A methionine on one of the target's helices sat in the middle of the binding site, with a glycine-containing loop to one side and a glutamine-bearing helix to the other. The target was a DUF2889 domain-containing protein from Geobacteraceae, possibly just one domain of it, and the design was a 67-residue helical minibinder. All structures and binding effects here were model predictions, and experiments might show something different.

Target sequence: MTNLMDGFQRDISYRIGRHGDGRLLLSATMRDRYHDIVLEVLVLEDTLVIDGITAEFRRCPTGECRFATLRLQQLAGTTIGKGLNRRIMEALGGESGCGNLRNLLLGLLPLAMNLKAAEGFEDEEAMMDNIREQLRGTCAGYPRRSDGGAERA

Starting binder: GLTLKEFLATPDGQIVRRLMWIISLNEPAYRNLGITLSEFEELVDFIYDEDYKSAVKLYKKIEKRNQ

Modelled complex:
Amino acid sequence: MTNLMDGFQRDISYRIGRHGDGRLLLSATMRDRYHDIVLEVLVLEDTLVIDGITAEFRRCPTGECRFATLRLQQLAGTTIGKGLNRRIMEALGGESGCGNLRNLLLGLLPLAMNLKAAEGFEDEEAMMDNIREQLRGTCAGYPRRSDGGAERA
Amino acid sequence: GLTLKEFLATPDGQIVRRLMWIISLNEPAYRNLGITLSEFEELVDFIYDEDYKSAVKLYKKIEKRNQ
């Protein structure tokens, strides 16, 4: 008997950017054999308040998943910030919610802070130099400087 | 005062910029820097509240502890 999940693939994509009218557009997709989900969040750039939020289930294993999109409206008017994870769990964590929408939001919304962290760089090379420096020690891709660096000048 | 761009270029502002970069990276990033979950949650709250002074103060305390 073959394992029916053999070969299963799930693709998740996040995109952040300016919408061009004082708002940020944060979007996510999830696509696999059983799901095709598109999530979009409009956020006021200056305050990080969620101005609009929608999801579309183009494919899902049960029809009840689509009802979770109504729960998303509980997040409109809230701020990406303190207490956000709790509000996501209150809206989507119960039996009327959707774990996939919850997980997409938990991964997507913190990326809004990357737009703030990028403030003031004139080109990608300068930004990447900053990223490499600031992320030293956070993973293997950003190793700490050698202990001997202080005497090199 | 300083604009955000100007502040982020200062030494204290670089601490804030570091915290902004690691918010989306979450547990592996802050744990590898020796920051506890509770401390990270406080730092994240300060950053979102734009209380950068408090964020810097807490971060420097953590750095000193981890020396």

The binder's second helix lay across the site, with Met20 and Ile23 on that methionine, Met113, and Trp21 between the target's helices. Its third helix met the target's Thr138 loop, and its fourth reached Ile80, Gly81 and Lys82. Each step changed the baseline, the best design so far.

The first step combined S24F, L33A, F40Y and E42K, and our model suggested that these hindered recognition of the target. No reliable bound arrangement emerged. The binder's Ser24 had hydrogen-bonded to the target's Asn114, which phenylalanine's side chain cannot do, and Leu33 had covered the target's Gly137 and Thr138. Positions 40 and 42 had made no lasting contact.

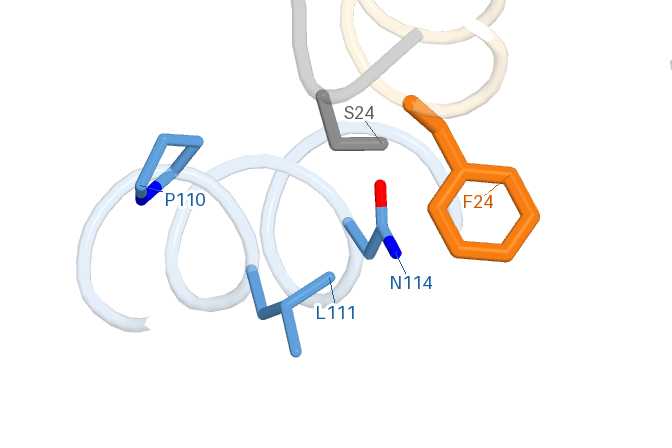
S24F beside target Pro110, Leu111 and Asn114, with the old side chain gray, the new one orange and the target's residues blue. Only one of the repeated predictions is pictured each time, with dashes for its possible hydrogen bonds; the text goes by what most predictions agree on, which may be fewer bonds.

Following R18F, E50M and Y52V, the complex showed impaired predicted binding and could not be modelled with confidence. The binder's Arg18 had hydrogen-bonded to the target's Gln134, and Glu50 had formed a salt bridge with the target's Lys116, while Tyr52 only grazed it. The nonpolar replacements could keep neither bond, though their separate effects were unknown.

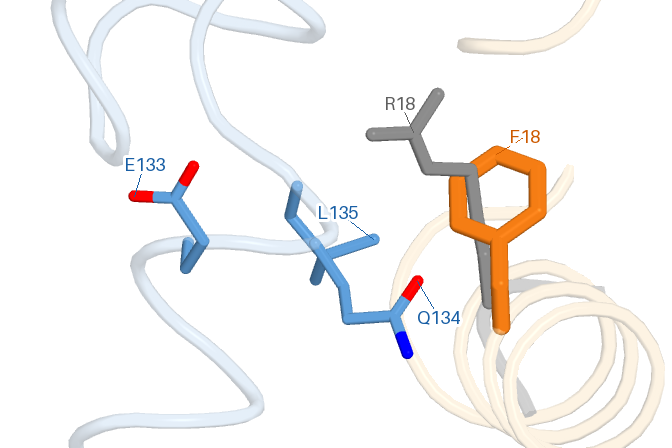
R18F with target Glu133, Gln134 and Leu135.

The predicted interface for Q14E, S24F, A29P and N32S was likely worse than the baseline's, with the binder's placement uncertain. Its Gln14 had hydrogen-bonded to the target's Asn130 and Gln134, and Ala29 and Asn32 had rested on the target's Thr138. Glutamate lacks glutamine's donor group and proline can disturb a helix, but S24F was also present again.

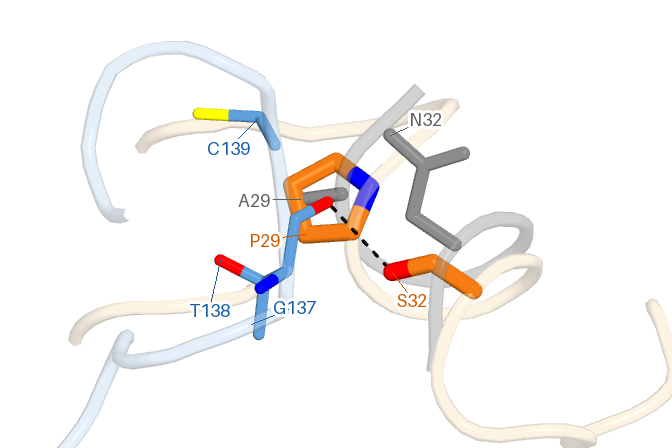
N32S and A29P near target Gly137, Thr138 and Cys139.

For R17M, R18L, L33A and I47T, our model suggested poorer recognition and gave no dependable complex. The binder's Arg17 had donated hydrogen bonds to the backbone of the target's Ala117 and Glu119, so replacing both arginines plausibly removed anchors on two stretches of the target. Alanine and threonine also offered less nonpolar surface to the target's Thr138 and Met113, respectively.

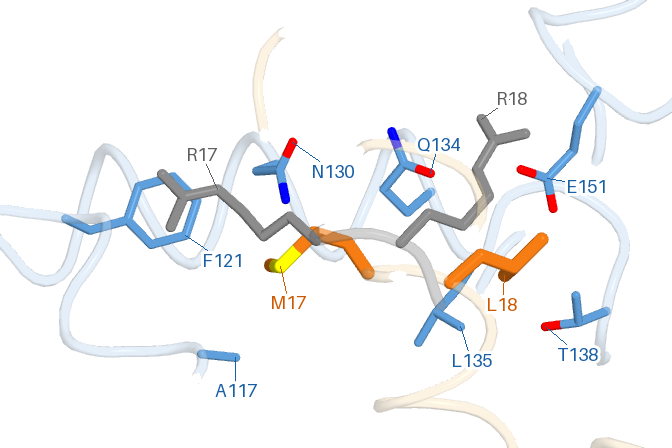
R17M and R18L among target residues including Ala117, Phe121 and Gln134.

Following N32Q, predicted binding was about unchanged. On the binder's third helix, the longer amide still lay against the target's Thr138 and kept a main-chain bond to the target's Arg144. It lost the hydrogen bond to the Thr138 backbone, which therefore seemed dispensable, and the binder's Leu33 left the target's Gly137. The baseline kept Asn32.

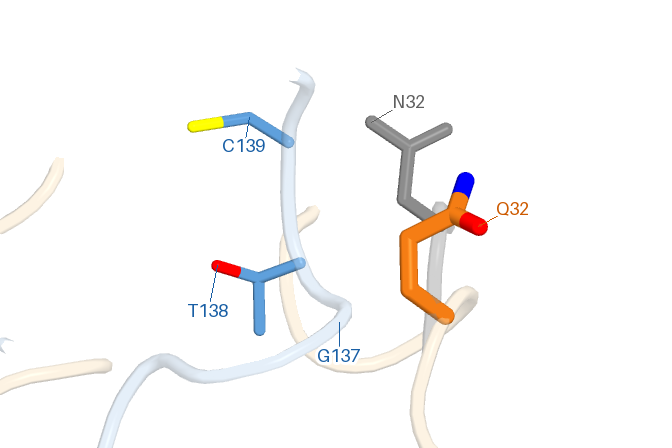
N32Q beside target Gly137, Thr138 and Cys139.

With S24F alone, the predicted interface was likely worse than the baseline's. Serine had fitted against the target's Pro110 and Leu111 while bonding to Asn114, whereas phenylalanine left no trustworthy placement. The ring was probably awkwardly large here, and this change could have sufficed to set back the two earlier combinations containing it.

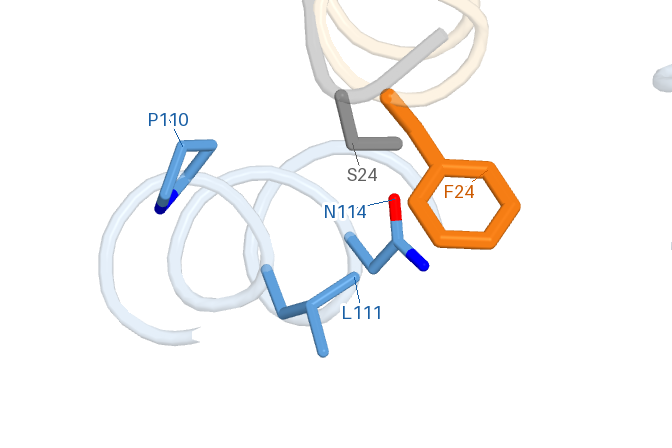
S24F against target Pro110, Leu111 and Asn114.

Next came L8I, R17Q and A29S, which our model suggested hindered recognition. The complex was too uncertain to show new contacts. The binder's Leu8 had only brushed the target and Ala29 had touched the target's Thr138. Shortening Arg17 to a neutral glutamine, perhaps out of reach of the target's backbone, was a plausible but unisolated cause.

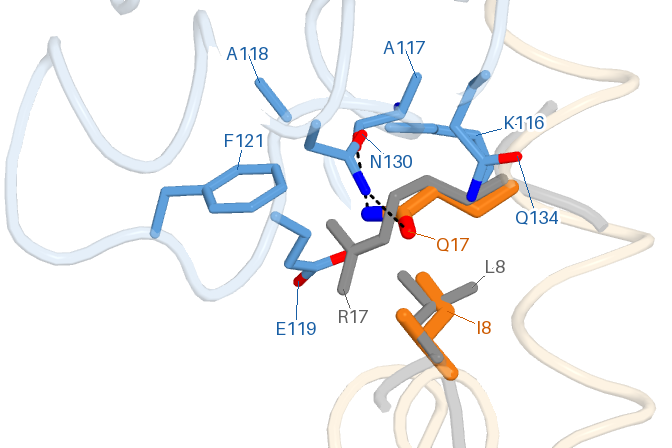
R17Q and L8I near target Lys116, Ala117, Glu119 and Phe121.

Following W21I, I23L and Y48S, predicted binding was impaired and no clear arrangement was found. The binder's Trp21 had spread over the target's Ala117, Ala118, Met127 and Ile131 and hydrogen-bonded to its Asn130. Tyr48 had covered the target's Ile80, Gly81 and Met113. Losing both rings probably mattered more than the conservative swap at position 23.

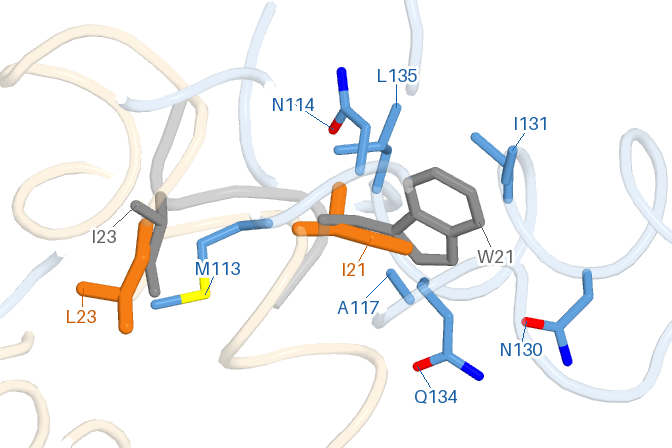
W21I and I23L with target Met113, Ala117, Asn130 and Ile131.

The modelled interface for M20Y, A29Q, L33H and D45Y was likely worse than the baseline's, again without a settled placement. The binder's flexible Met20 had fitted against the target's Met113, Lys116 and Ala117, where a rigid ring may have been hard to house. The other changes altered residues facing the target's Thr138 and Lys82, so no single cause stood out.

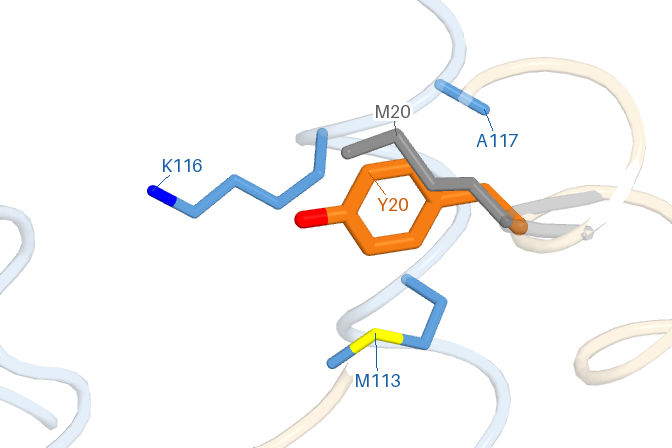
M20Y against target Met113, Lys116 and Ala117.

Our model suggested that L4Y, S24V and Y48W together enhanced recognition of the target. On the binder's first helix, Leu4 had scarcely reached the target's Glu119, but tyrosine lay against it and hydrogen-bonded to the Lys116 backbone. Val24 traded serine's hydrogen bond for nonpolar contact with the target's Met113 and Asn114. Trp48 kept tyrosine's partners and added the target's Pro110. Some contacts elsewhere came and went, but fuller packing plausibly outweighed the losses. All three changes entered the baseline, with none individually credited.

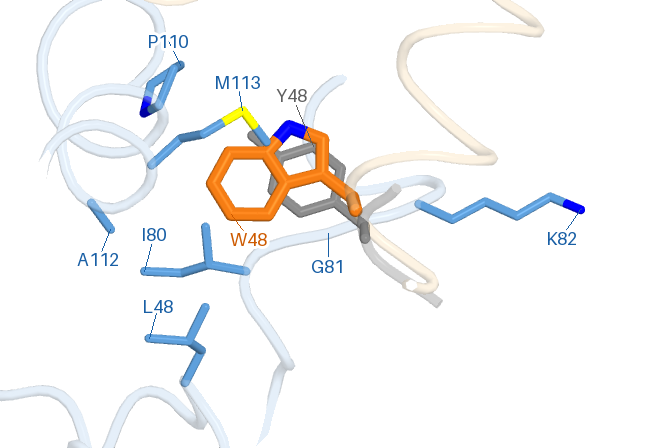
Y48W among target Leu48, Ile80, Gly81, Pro110 and Met113.

Following L37K, the complex showed improved predicted binding. Neither leucine nor lysine at this fourth-helix position touched the target consistently, so the contacts did not explain the gain. Lysine may simply have suited an exposed surface better. It was carried forward.

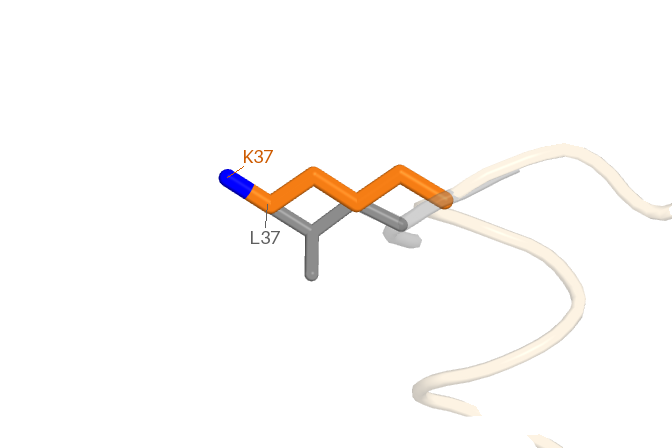
L37K, with no target residue close enough to be drawn.

The predicted interface for K5V, I23L, E27P and E50G was likely better than the baseline's. The binder's Lys5, by then in a salt bridge with the target's Glu122, became a valine resting on the target's Gly120. Leu23 met the target's Met113 more lightly than isoleucine had, Gly50 gave up the salt bridge to the target's Lys116, and position 27 stayed out of contact. Neither salt bridge was evidently essential. Proline in the first turn of a helix and glycine in a loop may have suited the binder's fold, since the contacts offered little explanation. All four were kept.

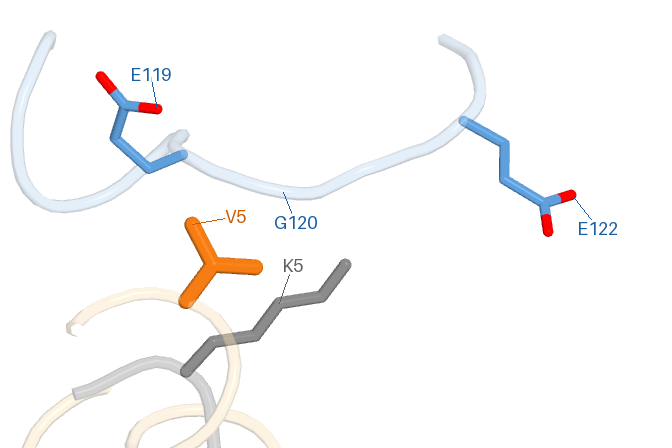
K5V near target Glu119, Gly120 and Glu122.

For Q14N, R17N, L25F and L33K, our model suggested greatly hindered recognition, with no credible bound structure. Asparagine is shorter than the binder's Gln14 and Arg17 and may have fallen short of their hydrogen-bond partners. Leu25 had lain on the target's Ile131 and Leu135, and Leu33 on its Thr138, so those contacts were also at stake.

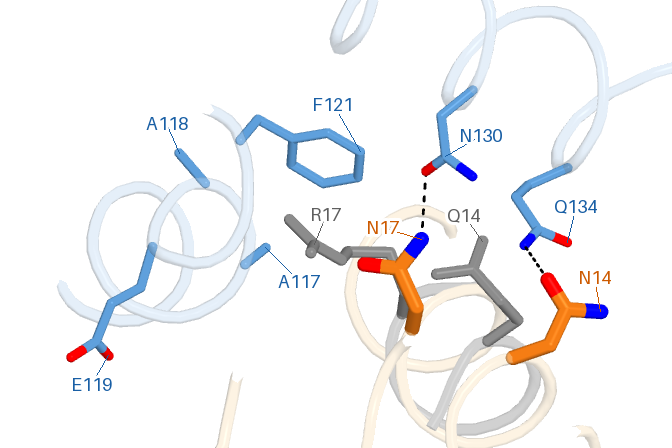
R17N and Q14N with target Ala117, Glu119, Asn130 and Gln134.

Following L8Y, predicted binding was severely impaired. Leucine had only skimmed the target's Lys116 and Glu119, while tyrosine hydrogen-bonded to the Lys116 backbone. However, the binder's Tyr4 lost its own bond to that backbone, Val5 left the target's Gly120, and Gln14 lost its bond to the target's Asn130. The new ring seemed to compete with Tyr4 and unsettle its neighbours.

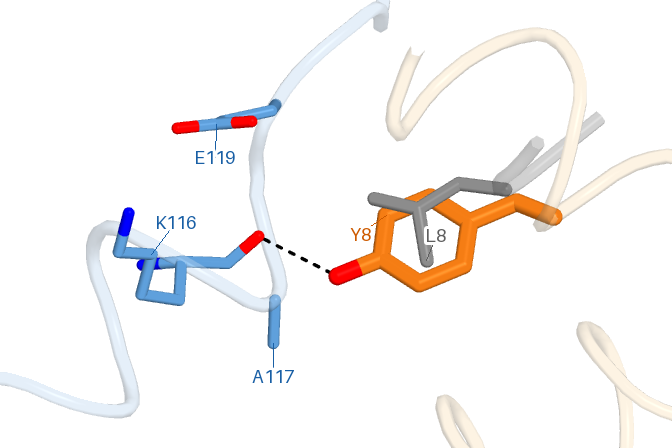
L8Y beside target Lys116, Ala117 and Glu119.

The predicted interface for W48Q was likely far worse than the baseline's. The binder's tryptophan had spanned the target's Leu48, Ile80, Gly81, Pro110 and Met113, whereas glutamine reached only Gly81. Farther away, the binder's Ile22 lost the target's Leu135. As a lone change, this was good evidence that the largely nonpolar patch favoured a broad hydrophobic side chain.

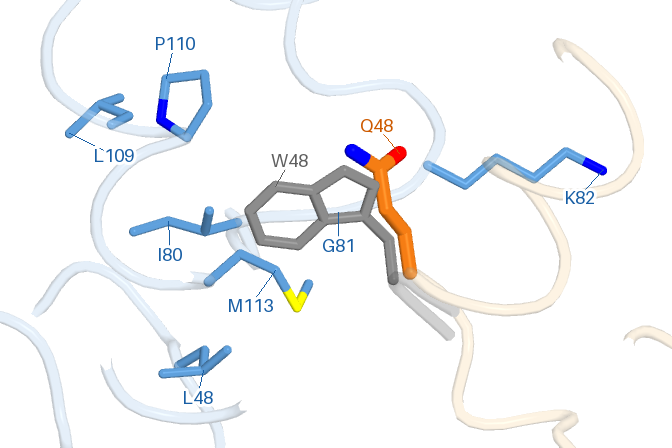
W48Q with target Leu48, Ile80, Gly81, Pro110 and Met113.

With R18K, L23S, D45Q and I47V, our model suggested much weaker recognition. The binder's Lys18 still touched the target's Gln134 but lacked arginine's hydrogen bond to its backbone, and Trp21 lost the target's Leu135. Gln45 stayed on the target's Lys82 without aspartate's complementary charge. Ser23 and Val47 still met the target's Met113, with less bulk. Several modest losses may have added up.

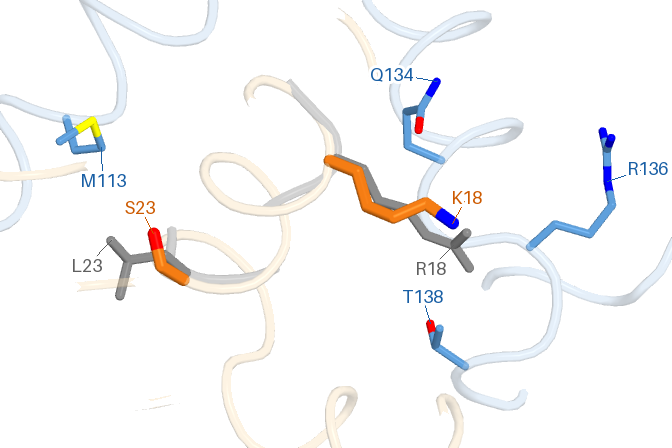
R18K and L23S near target Met113, Gln134, Arg136 and Thr138.

Following Q14E, V24F, L25F and W48F, predicted binding fell sharply. The binder's Glu14 lost both of glutamine's hydrogen bonds and hardly touched the target's Gln134. Phe24 found room against the target's Leu111 and Asn114 but left Met113, while Phe25 kept leucine's partners. Phe48 no longer reached the target's Leu48, and the binder's Trp21 lost the target's Phe121. Lost polar bonds and thinner packing probably both contributed.

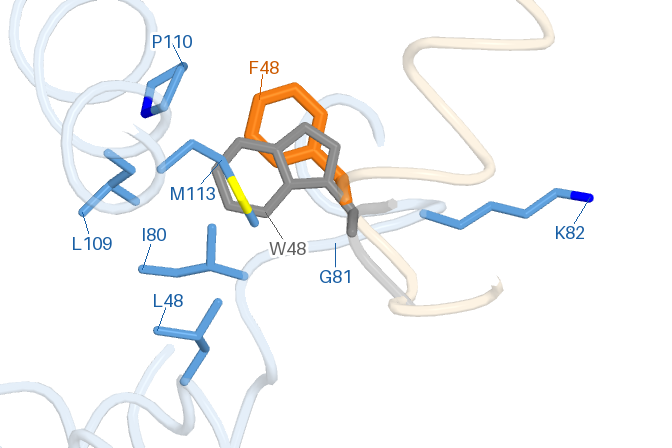
W48F among target Leu48, Ile80, Gly81, Pro110 and Met113.

The best design overall carried L4Y, K5V, I23L, S24V, E27P, L37K, Y48W and E50G. Its interface was modelled with confidence, and its predicted binding was far better than that of the starting design.

Final binder: GLTYVEFLATPDGQIVRRLMWILVLNPPAYRNLGITKSEFEELVDFIWDGDYKSAVKLYKKIEKRNQ

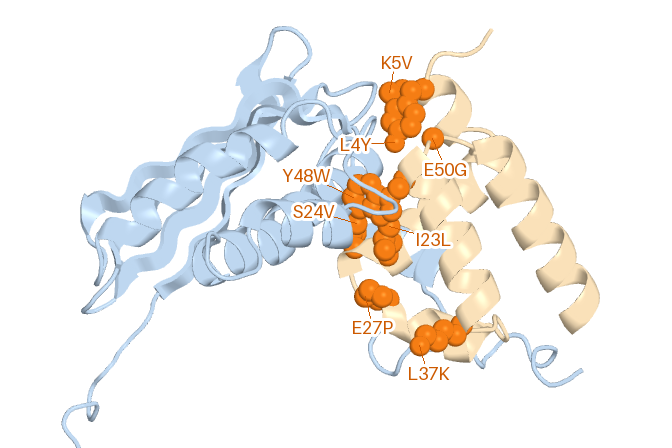
The whole final complex, with the target pale blue, the binder pale orange and the side chains that differ from the start as orange spheres.

The predictions favoured nonpolar cover around the target's Met113, supplied by the binder's Met20, a compact Val24, Ile47 and above all a broad Trp48 extending to the target's Leu48, Ile80 and Pro110. Binder Trp21 and Leu25 suited the hydrophobic surface around the target's Ile131 and Leu135. Alongside this packing, the preferred designs had long hydrogen-bond donors: Gln14 for the target's Asn130 and Gln134, Arg17 and Arg18 for its exposed backbone, and Tyr4 for the backbone of its Lys116. Support for most of these came only from contacts and combined changes, whereas position 48 was tested alone. The binder's Asn32 tolerated glutamine, the salt bridges from positions 5 and 50 appeared expendable, and lysine was favoured at position 37, away from the interface. The clearest things to avoid in the binder were phenylalanine at 24, a tyrosine at 8 competing with Tyr4, and a smaller, polar side chain at 48.